Tuning a minibinder against an Acinetobacter ADP-ribosyl-(dinitrogen reductase) hydrolase

The surface this binder covers is a patchwork of aromatic side chains from a helix and nearby strands, bordered by loops rich in polar and charged residues. It belongs to ADP-ribosyl-(dinitrogen reductase) hydrolase from Acinetobacter, and the sequence used here may be just one domain of that protein. All the structures and binding outcomes below come from computation, and none has been measured.

Target sequence: MDVEEPALKFVFSPKISTKLADENHNVSEQEVREAFFNSDGRSLIDPREKHKTNPPTLWFVSETNKGRILKVCYVFDGEHTVYVKTAYEATDNIIRIFEKYSN

Starting binder: MKKGSSLYAKLLAAAVFLGALDAMGVIKSIEEVRKFMRKNKFKDLKDPEKRKEFLRLLKKHAKEIVKIAEEEASSSYYRSFIEFFKALAQ

The binder is a helical protein of 90 residues. At the start, its helix 1 lies across the target's L8, F36 and F76, the beginning of helix 3 meets target residues 36 to 41, and helix 5 reaches the target's P55 and G78. Each step mutates the incumbent, the best binder so far, and is judged against it.

1. What does A23D do in helix 1? Result: It is predicted to be very harmful. The binder's A23 rests against the target's S43 and L44, but with aspartate there the model cannot place the binder reliably. A likely reason is the cost of forcing a larger, charged group into a snug spot.

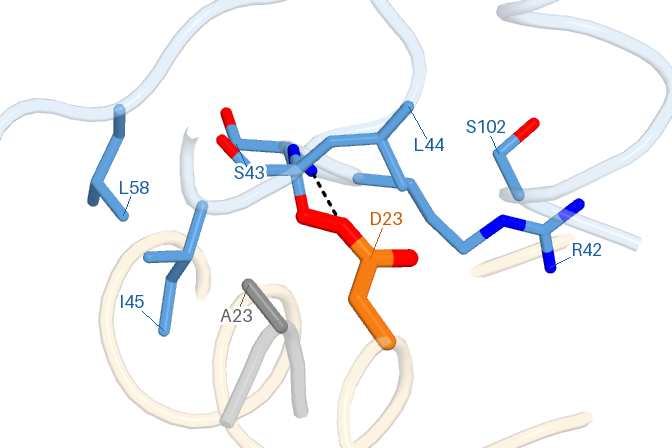
A23D near the target's S43, L44 and I45, with the old side chain in gray, the new one in orange and target residues in blue. Here and below, any dashes link polar atoms that lie close in one sampled model; the description keeps to bonds found in a majority of the models.

2. How does S5K/F42I fare, in an early loop and helix 3? Result: Predicted affinity decreases. Where S5 only grazes the target's E5, lysine hydrogen-bonds to the target's H80. I42 keeps the phenylalanine's contacts with the target's F36, F37 and G41 and its backbone bond to S39. These contacts do not explain the loss, and either mutation could be responsible.

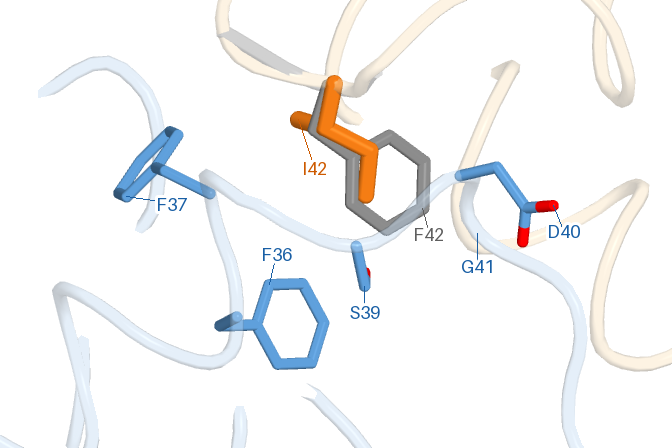
F42I beside the target's F36, F37, S39 and G41.

3. What about R38K in helix 2? Result: It is expected to hurt. The binder's arginine lies against the target's R42 and N103, whereas lysine only skims D40 and N103. The charge is unchanged, so the broad, flat end of arginine probably matters here.

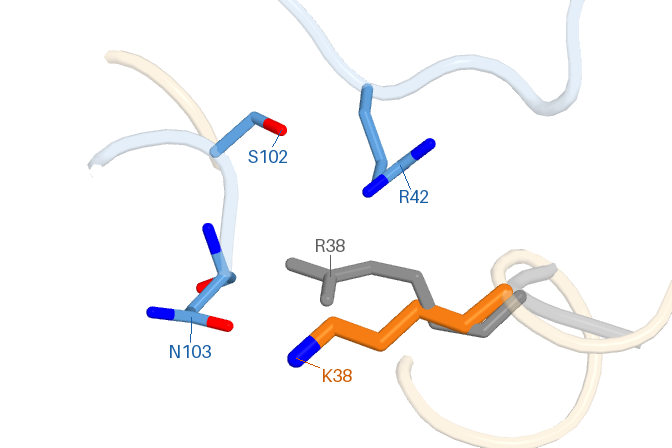
R38K with the target's R42, S102 and N103.

4. What follows from Y77E/F81L in helix 5? Result: The pair is predicted to be harmless, but brings no gain and is not kept. Y77's contacts with the target's P55, F76, D77 and G78 fade or vanish, and L81 keeps G78 but loses F76. These two aromatic rings seem to contribute little, unless the mutations offset each other.

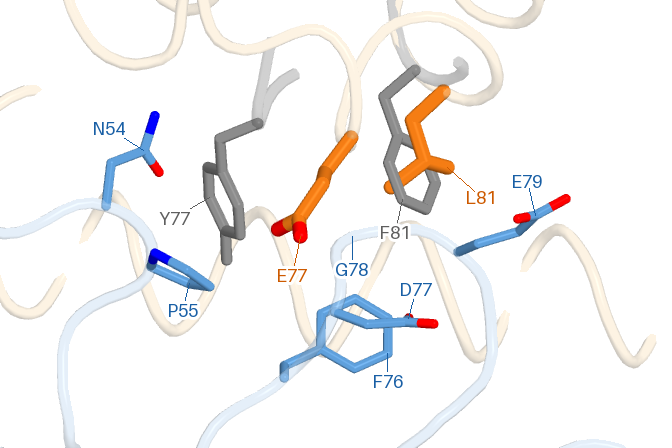
Y77E/F81L near the target's P55, F76, D77 and G78.

5. How does helix 2 take M37Y/R38Q? Result: The combination is predicted to be harmful. M37 hardly reaches the target's D40, while tyrosine settles against G41. Q38 still touches the target's R42 but gives up N103. That echoes step 3, although the tyrosine may share the blame.

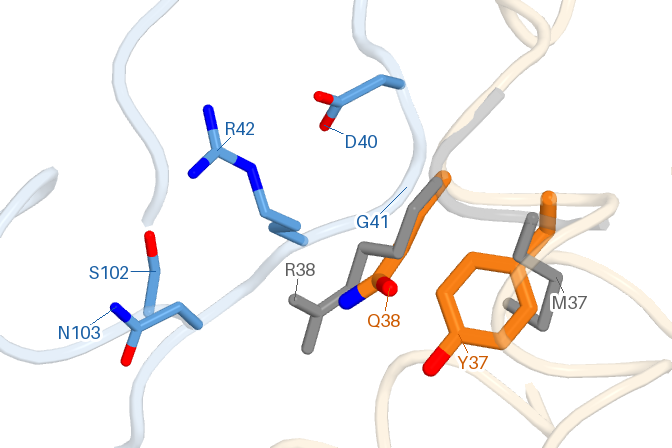
M37Y/R38Q with the target's D40, G41, R42 and N103.

6. What does F81I do in helix 5? Result: Predicted affinity increases, and this becomes the incumbent. Phenylalanine leans on the target's F76 and G78, whereas isoleucine just brushes G78, and the binder's Y78 now meets that glycine. The smaller side chain may let the helix sit more comfortably, but the contacts offer no clear explanation.

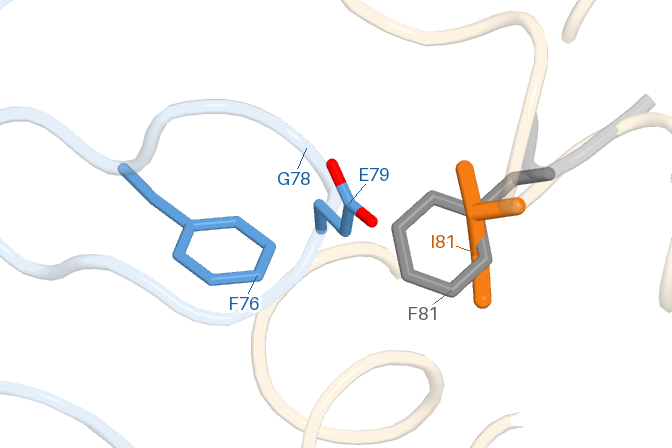
F81I beside the target's F76, G78 and E79.

7. What comes of F42G/Y77H, in helices 3 and 5? Result: It is expected to hurt badly. F42 covers the target's F36, F37, S39 and G41, and Y77 touches the target's P55, but the mutant has no dependable docking position. Glycine is the likelier culprit, since it removes a well-packed side chain and loosens helices, though it is not tested alone.

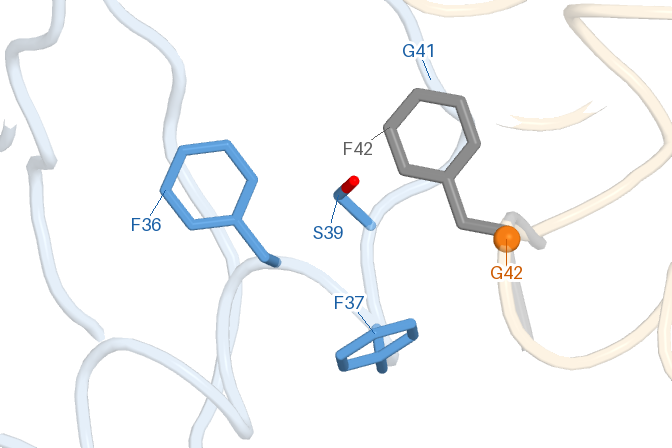
F42G with the target's F36, F37, S39 and G41.

8. What about K41T, in the loop before helix 3? Result: Predicted affinity decreases sharply. Threonine keeps the lysine's contact with the target's N38 and adds S39, so lost contacts are not the explanation. Its branched shape might strain this turn, or the positive charge might be missed.

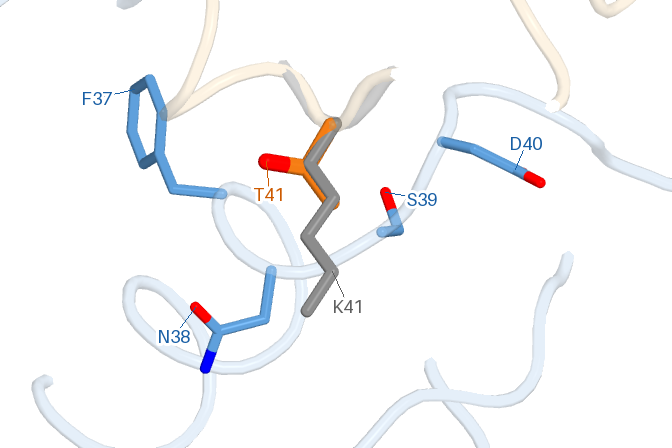
K41T next to the target's N38, S39 and D40.

9. How does A23N fare in helix 1? Result: It is predicted to be very harmful. Asparagine keeps the alanine's contact with the target's L44 and hydrogen-bonds to the backbone of S43, while other helix 1 residues gain contacts too. Burying a polar group here may cost more than one hydrogen bond repays.

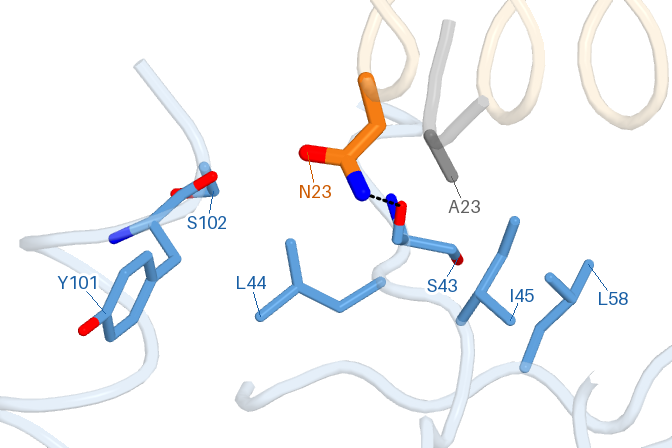
A23N among the target's S43, L44, I45 and L58.

10. What is the effect of A23S/K43R, in helices 1 and 3? Result: Predicted affinity decreases. Serine also stays by the target's L44 and bonds to the S43 backbone. The binder's R43 reproduces the lysine's contacts with the target's F37 and N38. Suspicion falls on the serine, but this pair cannot settle the matter.

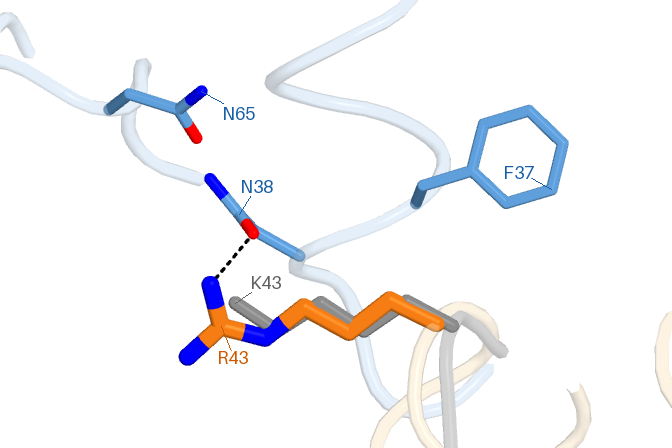
K43R with the target's F37, N38 and N65.

11. What does G19P do in helix 1? Result: It is expected to hurt. Proline turns a faint contact with the target's G41 into a closer one. However, it cannot donate a backbone hydrogen bond, and the likely distortion of the helix may outweigh that gain.

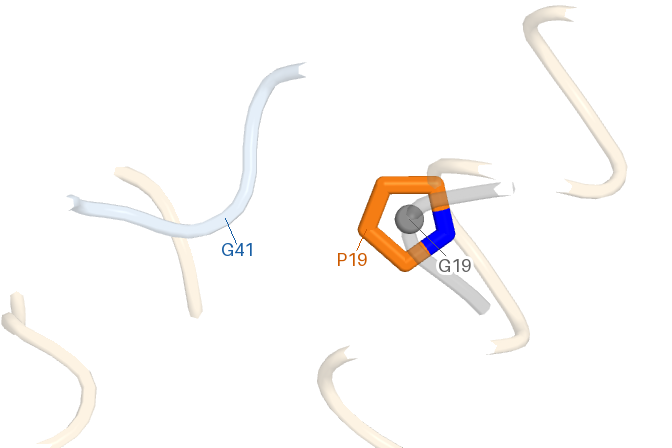
G19P facing the target's G41.

12. How does F42R/S80N fare, in helices 3 and 5? Result: It is predicted to be helpful, and both mutations join the incumbent. The binder's new R42 still lies against the target's F36 and F37 and keeps the backbone bond to S39, while adding hydrogen bonds to the backbones of F36 and F37. Arginine can pack with its long stem and bond with its tip. N80 hydrogen-bonds to the target's E79, which serine only grazes, and the binder's S75 gains a bond to the target's N54. The credit cannot be divided.

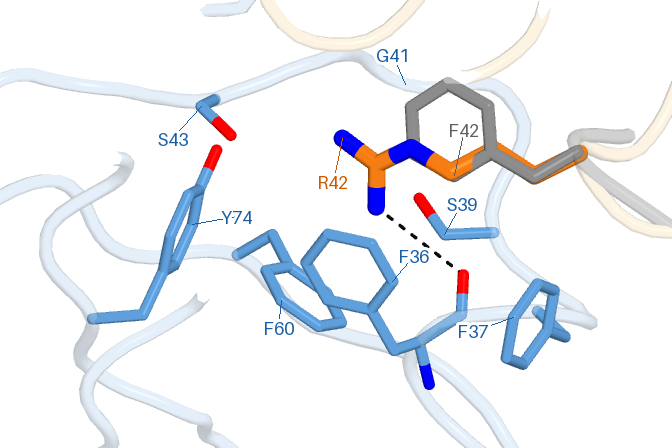
F42R with the target's F36, F37, S39 and Y74.

13. What follows from R42I/N80E, at the same two positions? Result: Predicted affinity decreases steeply. Isoleucine keeps the packing against the target's F36 and F37 but loses the hydrogen bonds to both. E80 replaces the bond to the target's E79 with two neighboring negative charges, and the whole binder shifts. Either change could plausibly do damage.

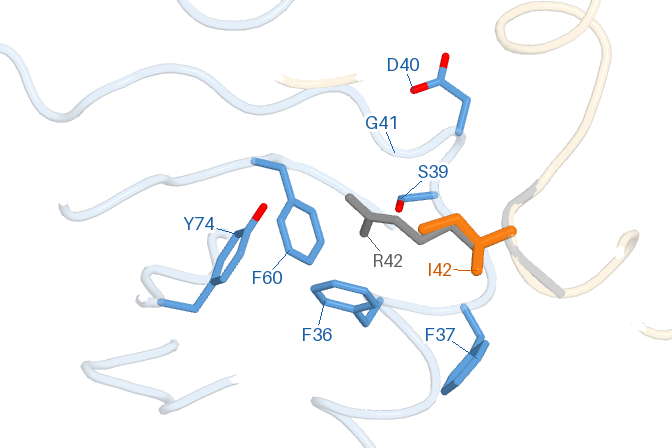
R42I beside the target's F36, F37, S39 and G41.

14. What about K41M/Y77F, in the loop before helix 3 and in helix 5? Result: The pair is expected to hurt a great deal. M41 still touches the target's N38, and F77 adds the target's N54 to P55, although the binder's S75 loses its bond to N54. Methionine is unbranched, so together with step 8 this hints that lysine's charge matters, but Y77F clouds the comparison.

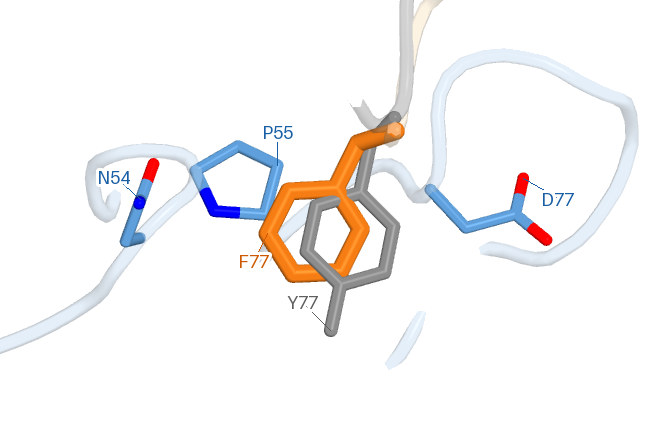
Y77F near the target's N54, P55 and D77.

15. What does A23S do by itself in helix 1? Result: It is predicted to be very harmful. Serine trades the alanine's packing against the target's S43 and L44 for a hydrogen bond to the S43 backbone, and the bond from the binder's S75 to the target's N54 disappears. Even a small polar group appears unwelcome here.

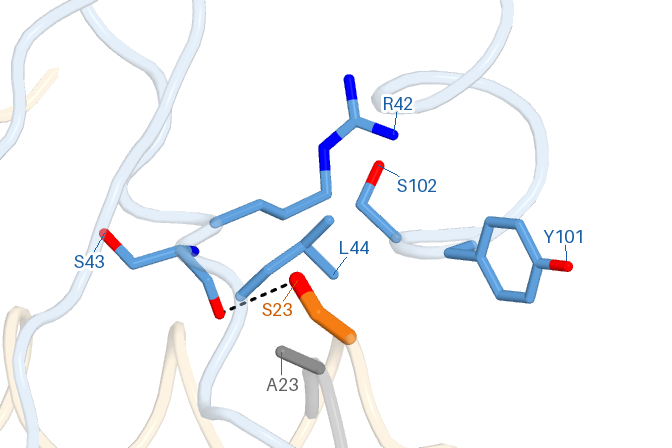
A23S near the target's S43 and L44, with the old binder superimposed on the new pose.

16. How does helix 3 take K43V? Result: Predicted affinity decreases greatly. Valine preserves the packing and backbone bond with the target's F37 but loses the hydrogen bond to N38. That loss, the missing charge and valine's poor fit in helices could all contribute.

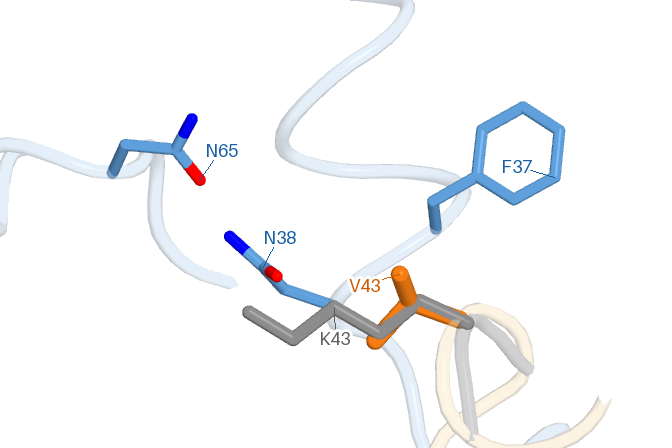
K43V with the target's F37, N38 and N65.

17. What comes of A15K/A20L in helix 1? Result: It is expected to help, and the pair enters the incumbent. A15 has no lasting contact, whereas lysine reaches the backbone of the target's D40 and hydrogen-bonds to it. Leucine closes in on the target's L58, which A20 scarcely touches. One adds a polar link and the other hydrophobic packing, but neither is tested alone.

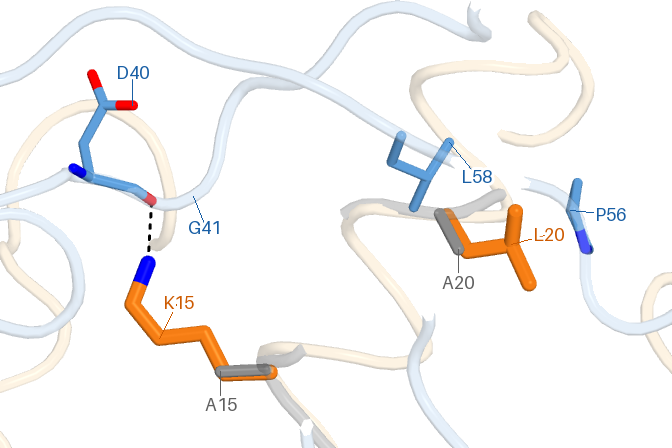
A15K/A20L with the target's D40, G41, P56 and L58.

18. What is the effect of Y8K/A23R, also in helix 1? Result: The combination is predicted to be very harmful. K8 keeps the tyrosine's contact with the target's A7 and forms a salt bridge with E4. R23 leaves the target's I45 for S43, L44, Y101 and S102, bonding to the Y101 backbone. Meanwhile, the binder's V16 and L20 lose the target's F36 and L58, respectively. The bulky arginine may be levering the helix out of place, though K8 could also play a part.

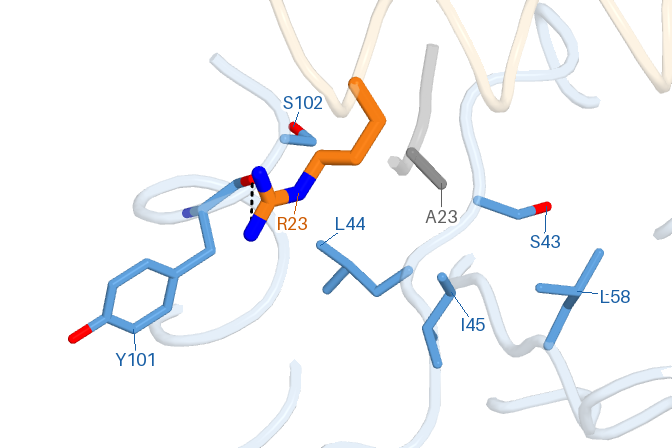
A23R among the target's S43, L44, Y101 and S102.

19. How does V16L fare in helix 1? Result: It is predicted to be harmless, with no real change in affinity, so the incumbent stays. Leucine keeps valine's contacts with the target's F36 and F76 and adds L8. This hydrophobic patch appears to accept either side chain.

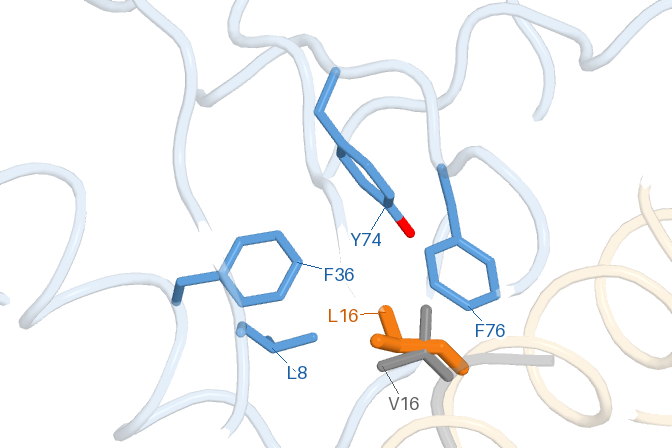
V16L with the target's L8, F36, Y74 and F76.

The best design is the one from step 17, carrying A15K/A20L/F42R/S80N/F81I. Its predicted affinity is far higher than that of the starting binder, and its interface is modelled with confidence.

Final binder: MKKGSSLYAKLLAAKVFLGLLDAMGVIKSIEEVRKFMRKNKRKDLKDPEKRKEFLRLLKKHAKEIVKIAEEEASSSYYRNIIEFFKALAQ

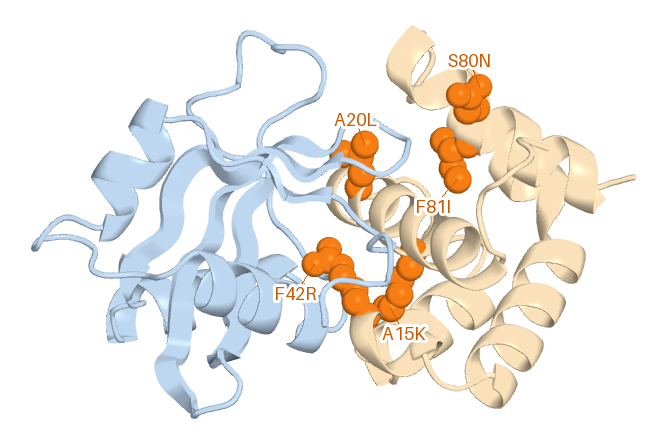
The final complex, with the target in pale blue, the binder in pale orange and side chains that differ from the start as orange spheres.

So what does this target want? Along helix 1, the predictions favor a hydrophobic face: binder L12 against the target's L8 and F37, valine or leucine at 16 against F36 and F76, and leucine at 20 against L58. That leucine comes with K15, which reaches the target's D40 backbone. Position 23 does best as alanine, since every polar or charged replacement fares worse, even when it adds a hydrogen bond. Proline at 19 is also disfavored.

Around the start of helix 3, the predictions favor long, positively charged side chains. Binder K41 and K43 meet the target's N38, and binder R42 lies against F36 and F37 while bonding to the target's backbone and, in the final model, to Y74. Designs with uncharged replacements for these residues fall well behind. In helix 2, arginine remains the preferred residue at 38, despite sitting near the target's own R42.

Helix 5 seems to need less contact, with isoleucine favored over phenylalanine at 81. Position 80 carries asparagine, although its bond to the target's E79 is not a steady feature of the final model, and a negative charge there looks risky. Throughout, the predictions favor preserving the fit of helix 1 and the hydrogen bonds around the target's F37 over simply adding contacts.